The starting design is a 120-residue nanobody directed at the bacterial UPF0235 protein Thena_0803. All structures and outcomes here are computed, and none has been measured.

Target sequence: MDYKIELKVTPNAKKESIEIKDGKIYCKVSAPPEDGKANRRVIELISEFFDCKRKDVEIFSGEKSKNKILLIKSENIFKKIKGWEQ

Starting nanobody: EVQLAESGGGLVEPGGSLRLSCAASGRITSALAVGWGRQAPGKQRELVATILFNGTIMYVDSVKGRFTISRDNAKNTVYLQMNSLKPEDTAVYYCNALSTRSLRGLGRSWGQGTQVTVSS

The predicted pose of the binder on its target:
Amino acid sequence: MDYKIELKVTPNAKKESIEIKDGKIYCKVSAPPEDGKANRRVIELISEFFDCKRKDVEIFSGEKSKNKILLIKSENIFKKIKGWEQ
Amino acid sequence: EVQLAESGGGLVEPGGSLRLSCAASGRITSALAVGWGRQAPGKQRELVATILFNGTIMYVDSVKGRFTISRDNAKNTVYLQMNSLKPEDTAVYYCNALSTRSLRGLGRSWGQGTQVTVSS
């Protein structure tokens, strides 16, 4: 149950956000890009957004790039989307 | 807020087909998920079919192989082709869109529904 998600990261943002446009997620983080700080914040925000554990979110490619692919290894992504059931 | 309008419901005999349409006021490609749910009288609303923002399609087991969800991004419209209909498919069918409004704020929009009745 692994999902690959295309992501564009903007580090050093004054306001954090997650937006979806044309099949891609745009993630703004306040953390700087150095020393993996932005990447750790991205993992935090994305795991909260999909209601899964941080260990279930990995950077699949683009670790040093603003354009990343994340791998999400969690059944909880279905629960958030399937919130149609109540 | 995305406004959704369903059409295409009606009365059909068992084994028949219907095609539902959902016209959206906002970009469906900006939603986390779009799809269809249904609610039979006296029952809870259930998921039927979903298209995720990345194109992944999911169905509830009871409709797999009979129902097909699709979308036309140019027309901003979501479809549900329903084949081999059974009396247990009788329900009000609702279009749904799940969109983000903030980091943790998801906005869910539903249409007003279209009745599907499968009866001999």

Numbering runs sequentially along each chain, without an antibody scheme. The nanobody's CDR1 hydrogen-bonds through Thr29 to target loop residue Asp22. In CDR2, Phe53 rests on target Ile5, Ile20, Gly23 and Ile25. CDR3 lies across the target's helices, with Leu98 on Ile81, Thr100 and Leu106 on Phe49, and Arg108 on Trp84. Every swap is in the nanobody, and each design is compared with the current lead, initially this one.

## Threonine 100

CDR3's Thr100 rests against target Phe49. What does p.Thr100Ser do?

Prediction: The swap is tolerated, with no real change, and the lead stays. Serine still touches Phe49, so threonine's methyl group seems dispensable.

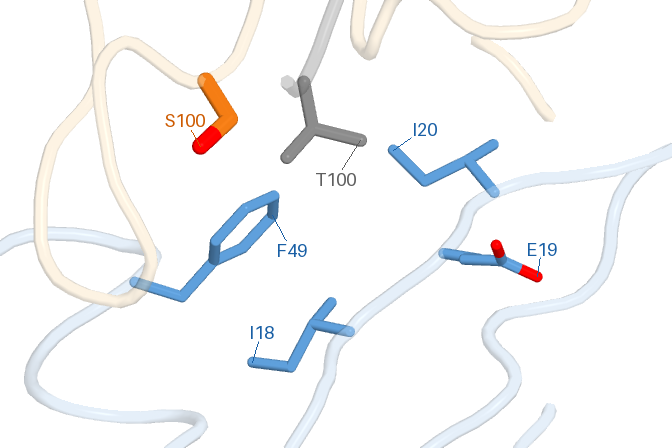
The p.Thr100Ser site near target Ile20 and Phe49, with the old side chain gray, the new one orange and target residues blue. Dashes in these pictures mark polar contacts in a single prediction; a bond that most other predictions lack is treated as absent in the text.

## Leucine 106

Leu106, also in CDR3, leans on target Phe49. How does p.Leu106Trp fare?

Prediction: The design is predicted to bind more tightly and becomes the current lead. Tryptophan keeps Phe49 and reaches target Phe50, Lys80 and Ile81. Its broad ring probably covers more of this largely nonpolar helical surface.

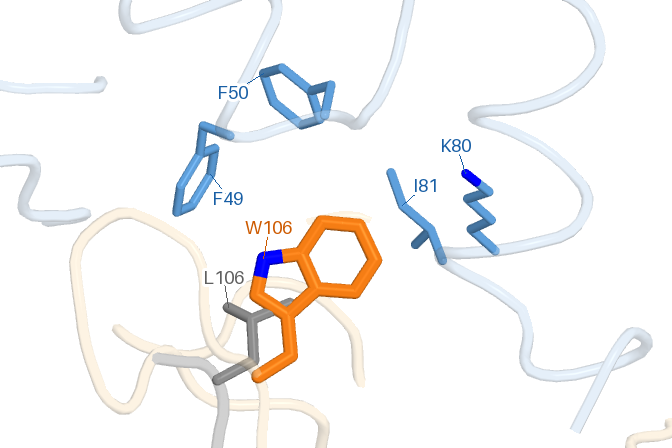
The p.Leu106Trp swap with target Phe49, Phe50, Lys80 and Ile81.

## Leucine 103

CDR3's Leu103 touches target Glu16, Ser17 and Ile18. What follows from p.Leu103Ile?

Prediction: The design ranks about the same and is set aside. Isoleucine keeps Ile18 but trades the others for target Leu45 and Glu48, apparently an even exchange.

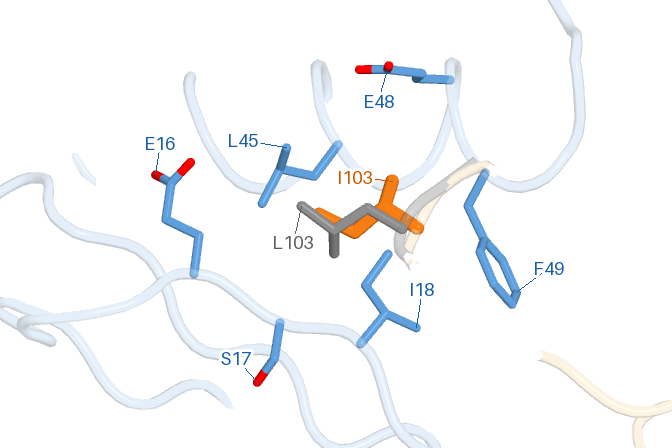
The p.Leu103Ile swap among target Glu16, Ser17, Ile18, Leu45 and Glu48.

## Positions 30, 50 and 102

Ser30 in CDR1, Thr50 in CDR2 and Ser102 in CDR3 only graze target Ile20, Lys82 and Phe49, respectively. What happens with p.Ser30Arg, p.Thr50Arg and p.Ser102Arg together?

Prediction: The modelled interface deteriorates, so the lead stands. Arg50 meets target Ile81, Lys82 and Trp84 and hydrogen-bonds to the Ile81 backbone, while Arg102 adds little. Arg30 sits near target Lys21, where like charges may repel, though no swap can be blamed individually.

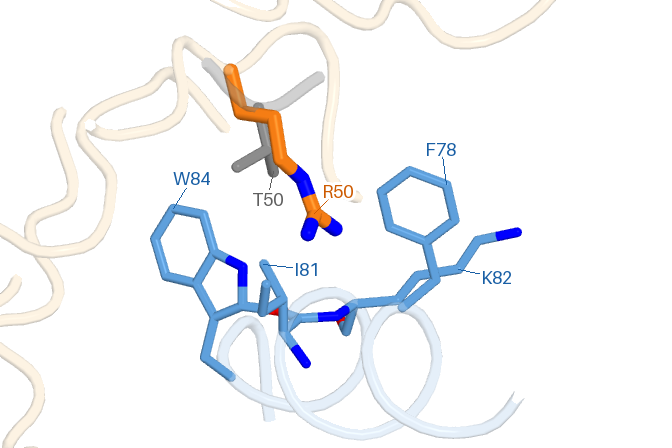
The p.Thr50Arg swap beside target Phe78, Ile81, Lys82 and Trp84.

## An acid at 58

CDR2's Met58 lies against target Tyr3, Phe78 and Lys82. What is the effect of p.Met58Asp?

Prediction: The swap is neutral and is not kept. Aspartate forms a salt bridge with Lys82 but leaves both aromatic rings, and these changes may cancel.

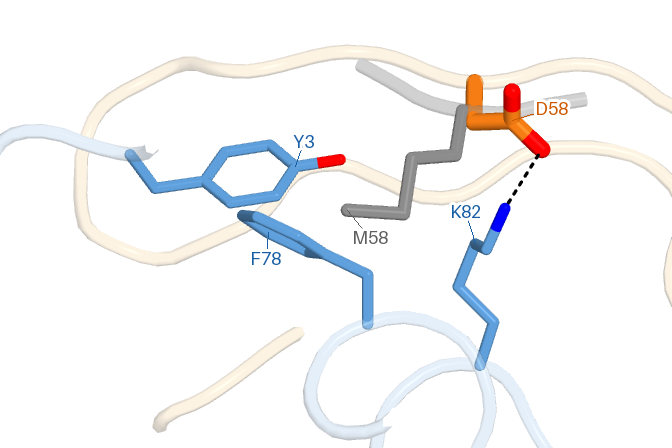
The p.Met58Asp swap with target Tyr3, Phe78 and Lys82.

## A ring at 58

With Met58 still on target Tyr3, Phe78 and Lys82, how does p.Met58Tyr compare?

Prediction: The ranking is essentially unchanged, and methionine stays. Tyrosine retains only Lys82, suggesting that this position's aromatic contacts are not critical.

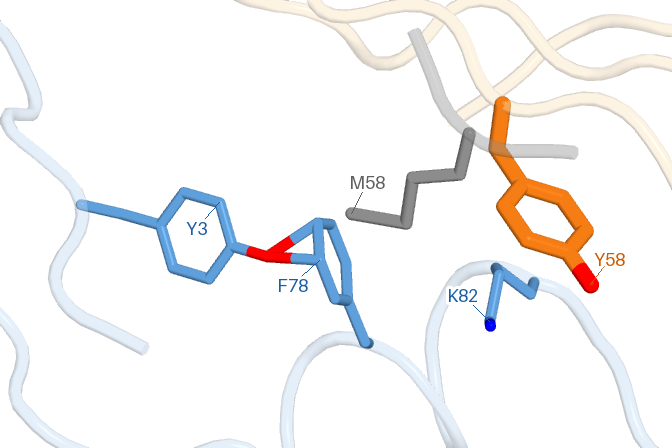
The p.Met58Tyr swap near target Tyr3, Phe78 and Lys82.

## Positions 58, 59 and 106

Met58 has those same partners, neighboring Tyr59 brushes target Lys82, and Trp106 covers target Phe49, Phe50, Lys80 and Ile81. What comes of combining p.Met58Trp, p.Tyr59Leu and p.Trp106Asp?

Prediction: The combination is expected to hurt and is dropped. The nanobody shifts on the target. Trp58 touches Phe78 and Lys82, Leu59 has no lasting contact, and Asp106 only skims target Trp84. Replacing a large ring with a small charged group is a plausible cause, but it is not tested alone here.

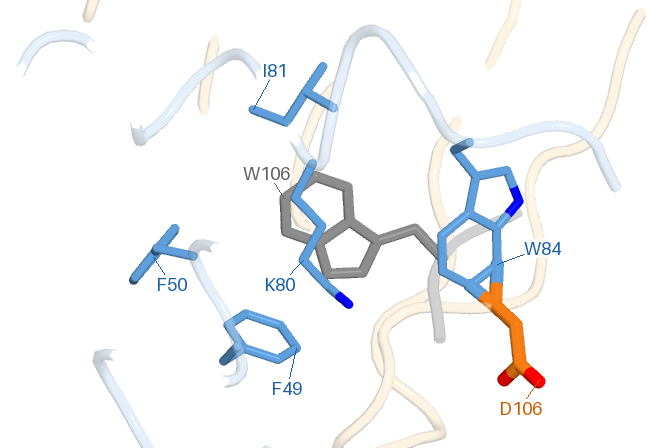
The p.Trp106Asp swap with target Phe49, Phe50, Lys80, Ile81 and Trp84.

## Positions 103, 104 and 106

In CDR3, Leu103 meets target Glu16, Ser17 and Ile18, Arg104 grazes target Glu48, and Trp106 spans the helical patch. How do p.Leu103Trp, p.Arg104Tyr and p.Trp106Tyr work together?

Prediction: This design ranks worse, and the lead holds. Trp103 touches target Ser17 and Leu45, while Tyr104 finds no steady partner. Tyr106 contacts target Phe49 and Trp84 and hydrogen-bonds to the Phe49 backbone, but misses Phe50, Lys80 and Ile81. That loss may contribute, as may either other swap.

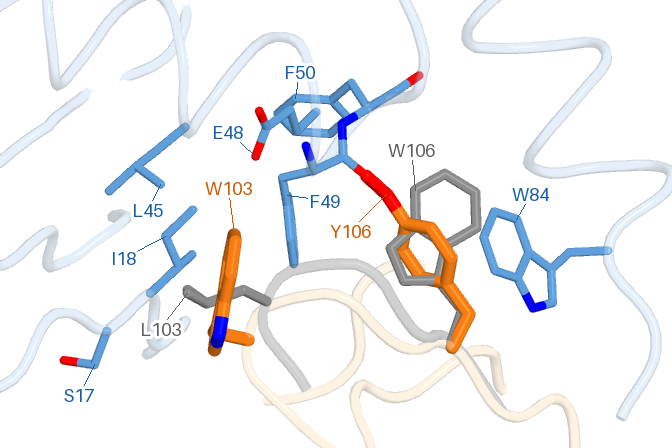
The p.Trp106Tyr and p.Leu103Trp swaps near target Ser17, Leu45, Phe49 and Trp84.

## Glycine 105

CDR3's Gly105 makes no steady contact with the target. What does p.Gly105Met bring?

Prediction: The swap is predicted to be advantageous, giving a new lead. Methionine has no steady target partner either, so contacts do not explain the gain. Replacing flexible glycine might restrain the loop.

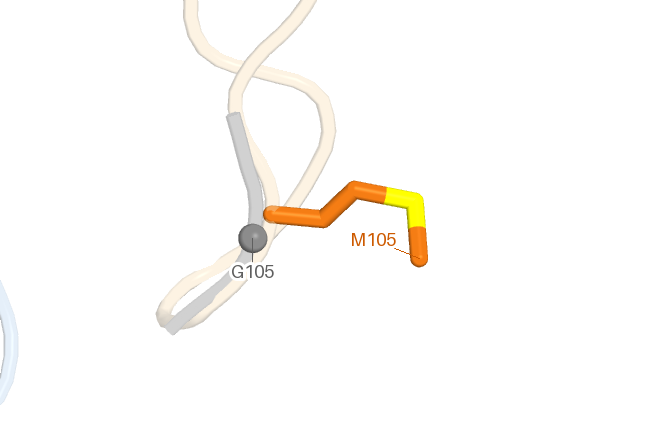
The p.Gly105Met swap, with no target residue near enough to draw.

## A base at 106

Trp106 sits on target Phe49, Phe50, Lys80 and Ile81. What is the result of p.Trp106Lys?

Prediction: The design is predicted to bind more weakly, so tryptophan stays. Lysine holds no steady contact, and the nanobody repositions. A flexible, charged chain probably cannot replace a broad ring on this surface.

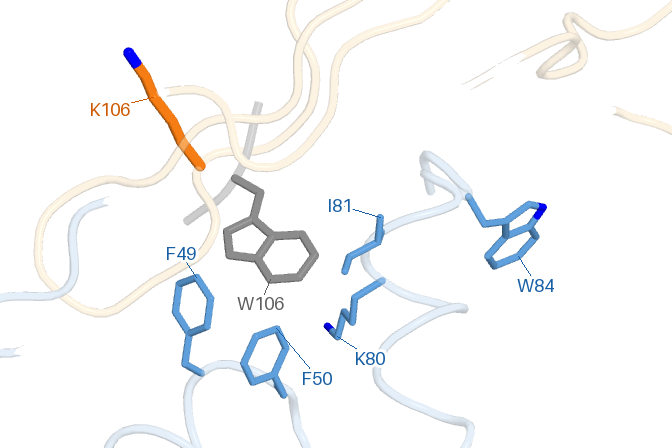
The p.Trp106Lys swap beside target Phe49, Phe50, Lys80 and Ile81.

## Leucine 98

In the current lead, CDR3's Leu98 lacks a steady target contact. Where does p.Leu98Met leave the design?

Prediction: It ranks worse, and leucine is retained. Methionine does reach target Ile81, so the contacts do not account for the decline. Branched leucine may support the loop better.

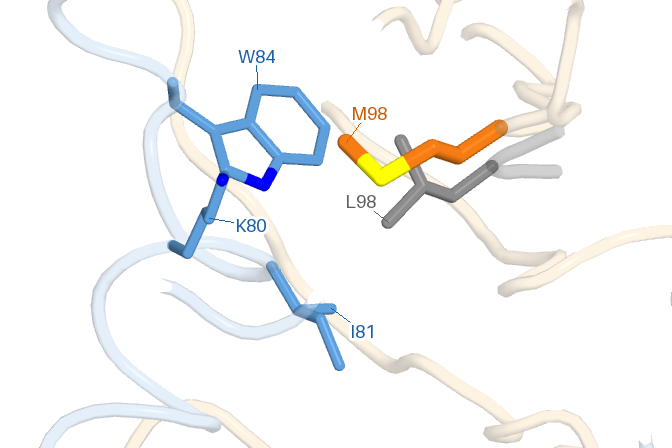
The p.Leu98Met swap with target Lys80, Ile81 and Trp84.

## Asparagine 96

Asn96, at the base of CDR3, has no regular target partner. What changes with p.Asn96Leu?

Prediction: The modelled interface improves, and this design takes the lead. Leucine also stays clear of the target, so the effect is probably indirect. Elsewhere, the backbone of nanobody Leu47 gains a hydrogen bond to target Glu85, and Trp106 exchanges target Phe49 for Ile77.

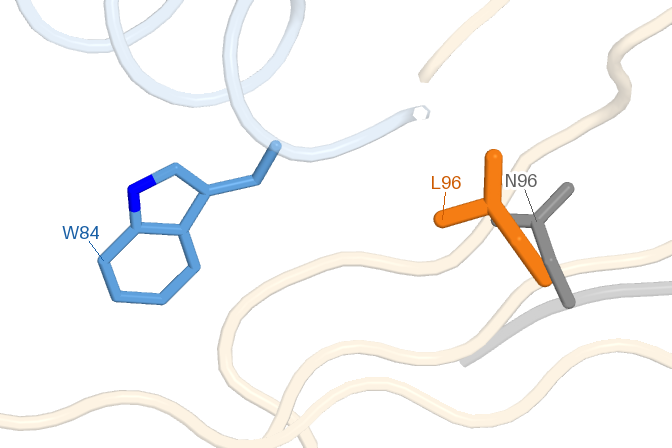
The p.Asn96Leu swap with target Trp84.

## Arginine 104

CDR3's Arg104 now lies against target Glu48 and forms a salt bridge with it. How does p.Arg104Val perform?

Prediction: The swap is predicted to be damaging and is discarded. Valine still touches Glu48 but cannot pair with its charge, the likely reason for the loss.

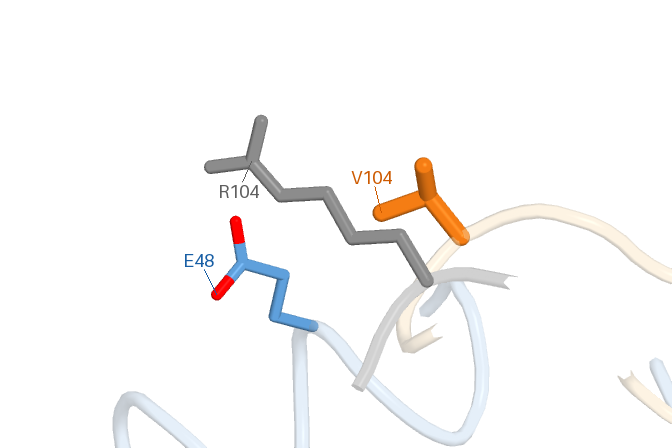
The p.Arg104Val swap next to target Glu48.

## Positions 52, 58 and 103

CDR2's Leu52 contacts target Tyr3, Ile77 and Phe78, Met58 contacts target Glu75 and Phe78, and Leu103 contacts target Glu16, Ser17 and Ile18. What do p.Leu52Met, p.Met58Phe and p.Leu103Tyr do jointly?

Prediction: The design ranks far worse, leaving the lead in place. Met52 touches target Ile77 and Ile81, Phe58 keeps only Phe78, and Tyr103 meets target Ile18 and Leu45. Other CDR2 residues lose target Met1, Ile5 and Phe78 contacts. That loop may be unsettled, but the swaps' effects cannot be separated.

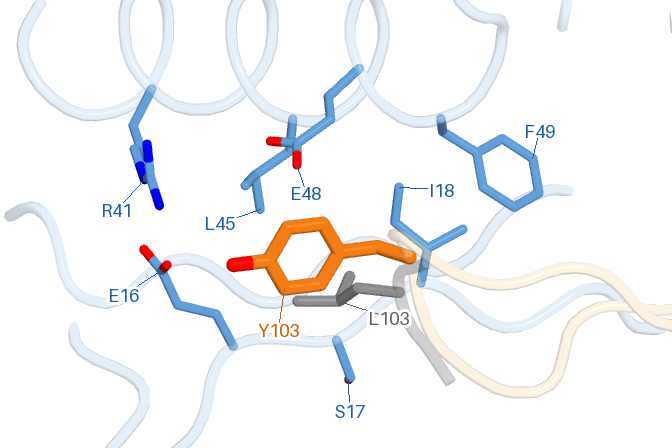
The p.Leu103Tyr swap among target Glu16, Ser17, Ile18 and Leu45.

## Positions 27, 30 and 103

In CDR1, Arg27 has no steady partner and Ser30 skims target Ile20, Lys21 and Asp22. Leu103 remains on target Glu16, Ser17 and Ile18. What about p.Arg27Lys, p.Ser30Asp and p.Leu103Arg together?

Prediction: The set is expected to help and becomes the current lead. Lys27 forms a salt bridge with Asp22, while Asp30 touches Lys21 and hydrogen-bonds to the Asp22 backbone. Arg103 lies on target Ile18 and Leu45 and pairs with Glu48. These gains may outweigh the like charges that Asp30 meets at Asp22 and Arg103 at target Arg41, though no single swap can be credited.

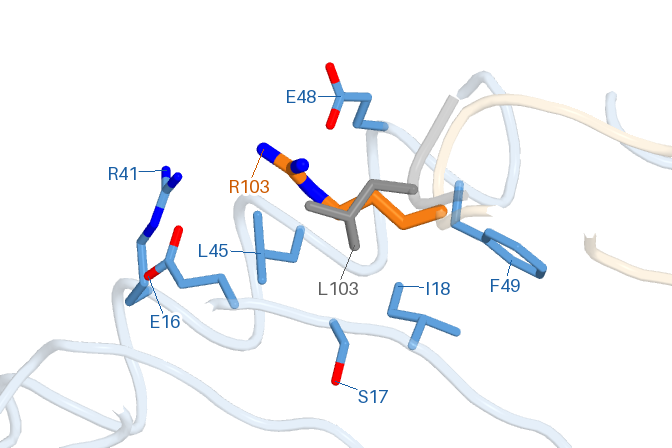
The p.Leu103Arg swap with target Ile18, Arg41, Leu45 and Glu48.

## Glycine at 106

Trp106 now rests on target Ile77, Lys80, Ile81 and Trp84. What does p.Trp106Gly do?

Prediction: The design is predicted to bind far more weakly and is not kept. Glycine makes no steady contact, and CDR2 loses its touch on target Tyr3, Ile5 and Gly23. The ring probably both covers the patch and steadies the nanobody's position.

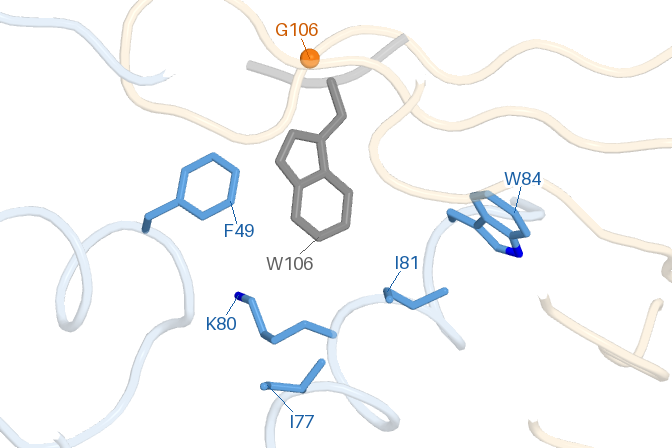
The p.Trp106Gly swap with target Ile77, Lys80, Ile81 and Trp84.

## What this target wants

The best design carries p.Arg27Lys, p.Ser30Asp, p.Asn96Leu, p.Leu103Arg, p.Gly105Met and p.Leu106Trp. It ranks far better than the start, and its interface is predicted with confidence.

Final nanobody: EVQLAESGGGLVEPGGSLRLSCAASGKITDALAVGWGRQAPGKQRELVATILFNGTIMYVDSVKGRFTISRDNAKNTVYLQMNSLKPEDTAVYYCLALSTRSRRMWGRSWGQGTQVTVSS

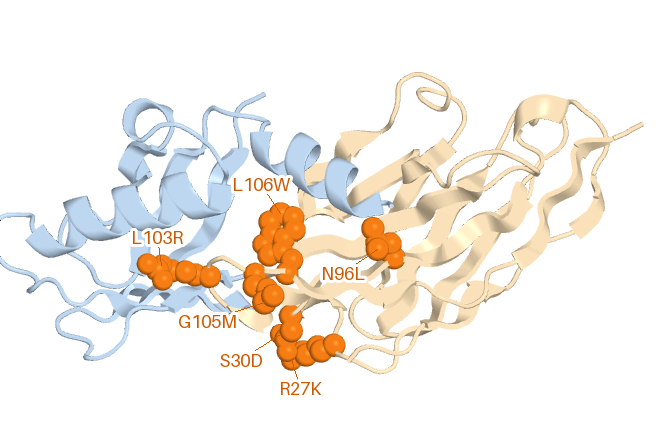
The final complex, with the target pale blue, the nanobody pale orange and side chains that differ from the start as orange spheres.

The predictions most clearly favor tryptophan at nanobody position 106, against the target helix bearing Ile77, Lys80, Ile81 and Trp84. Nonpolar CDR2 side chains extend the interface, with Leu52 on target Tyr3, Ile77 and Phe78, and Phe53 on target Ile5, Ile20 and Ile25. Neither is varied alone, so their importance is inferred from contacts.

Around this core, the predictions favor complementary charge, especially Arg104 opposite target Glu48. Arg103 near that glutamate, and Lys27 and Asp30 at target Lys21 and Asp22, are supported only as a group. Leu96 and Met105 are favored without steady target contacts. Position 100 accepts serine, and 58 accepts aspartate or tyrosine.

The predictions argue against lysine or glycine at 106, valine at 104 and methionine at 98. Arginine at 30, aromatic residues at 103, and aspartate or tyrosine at 106 also warrant caution, although they appear only within combinations that rank worse.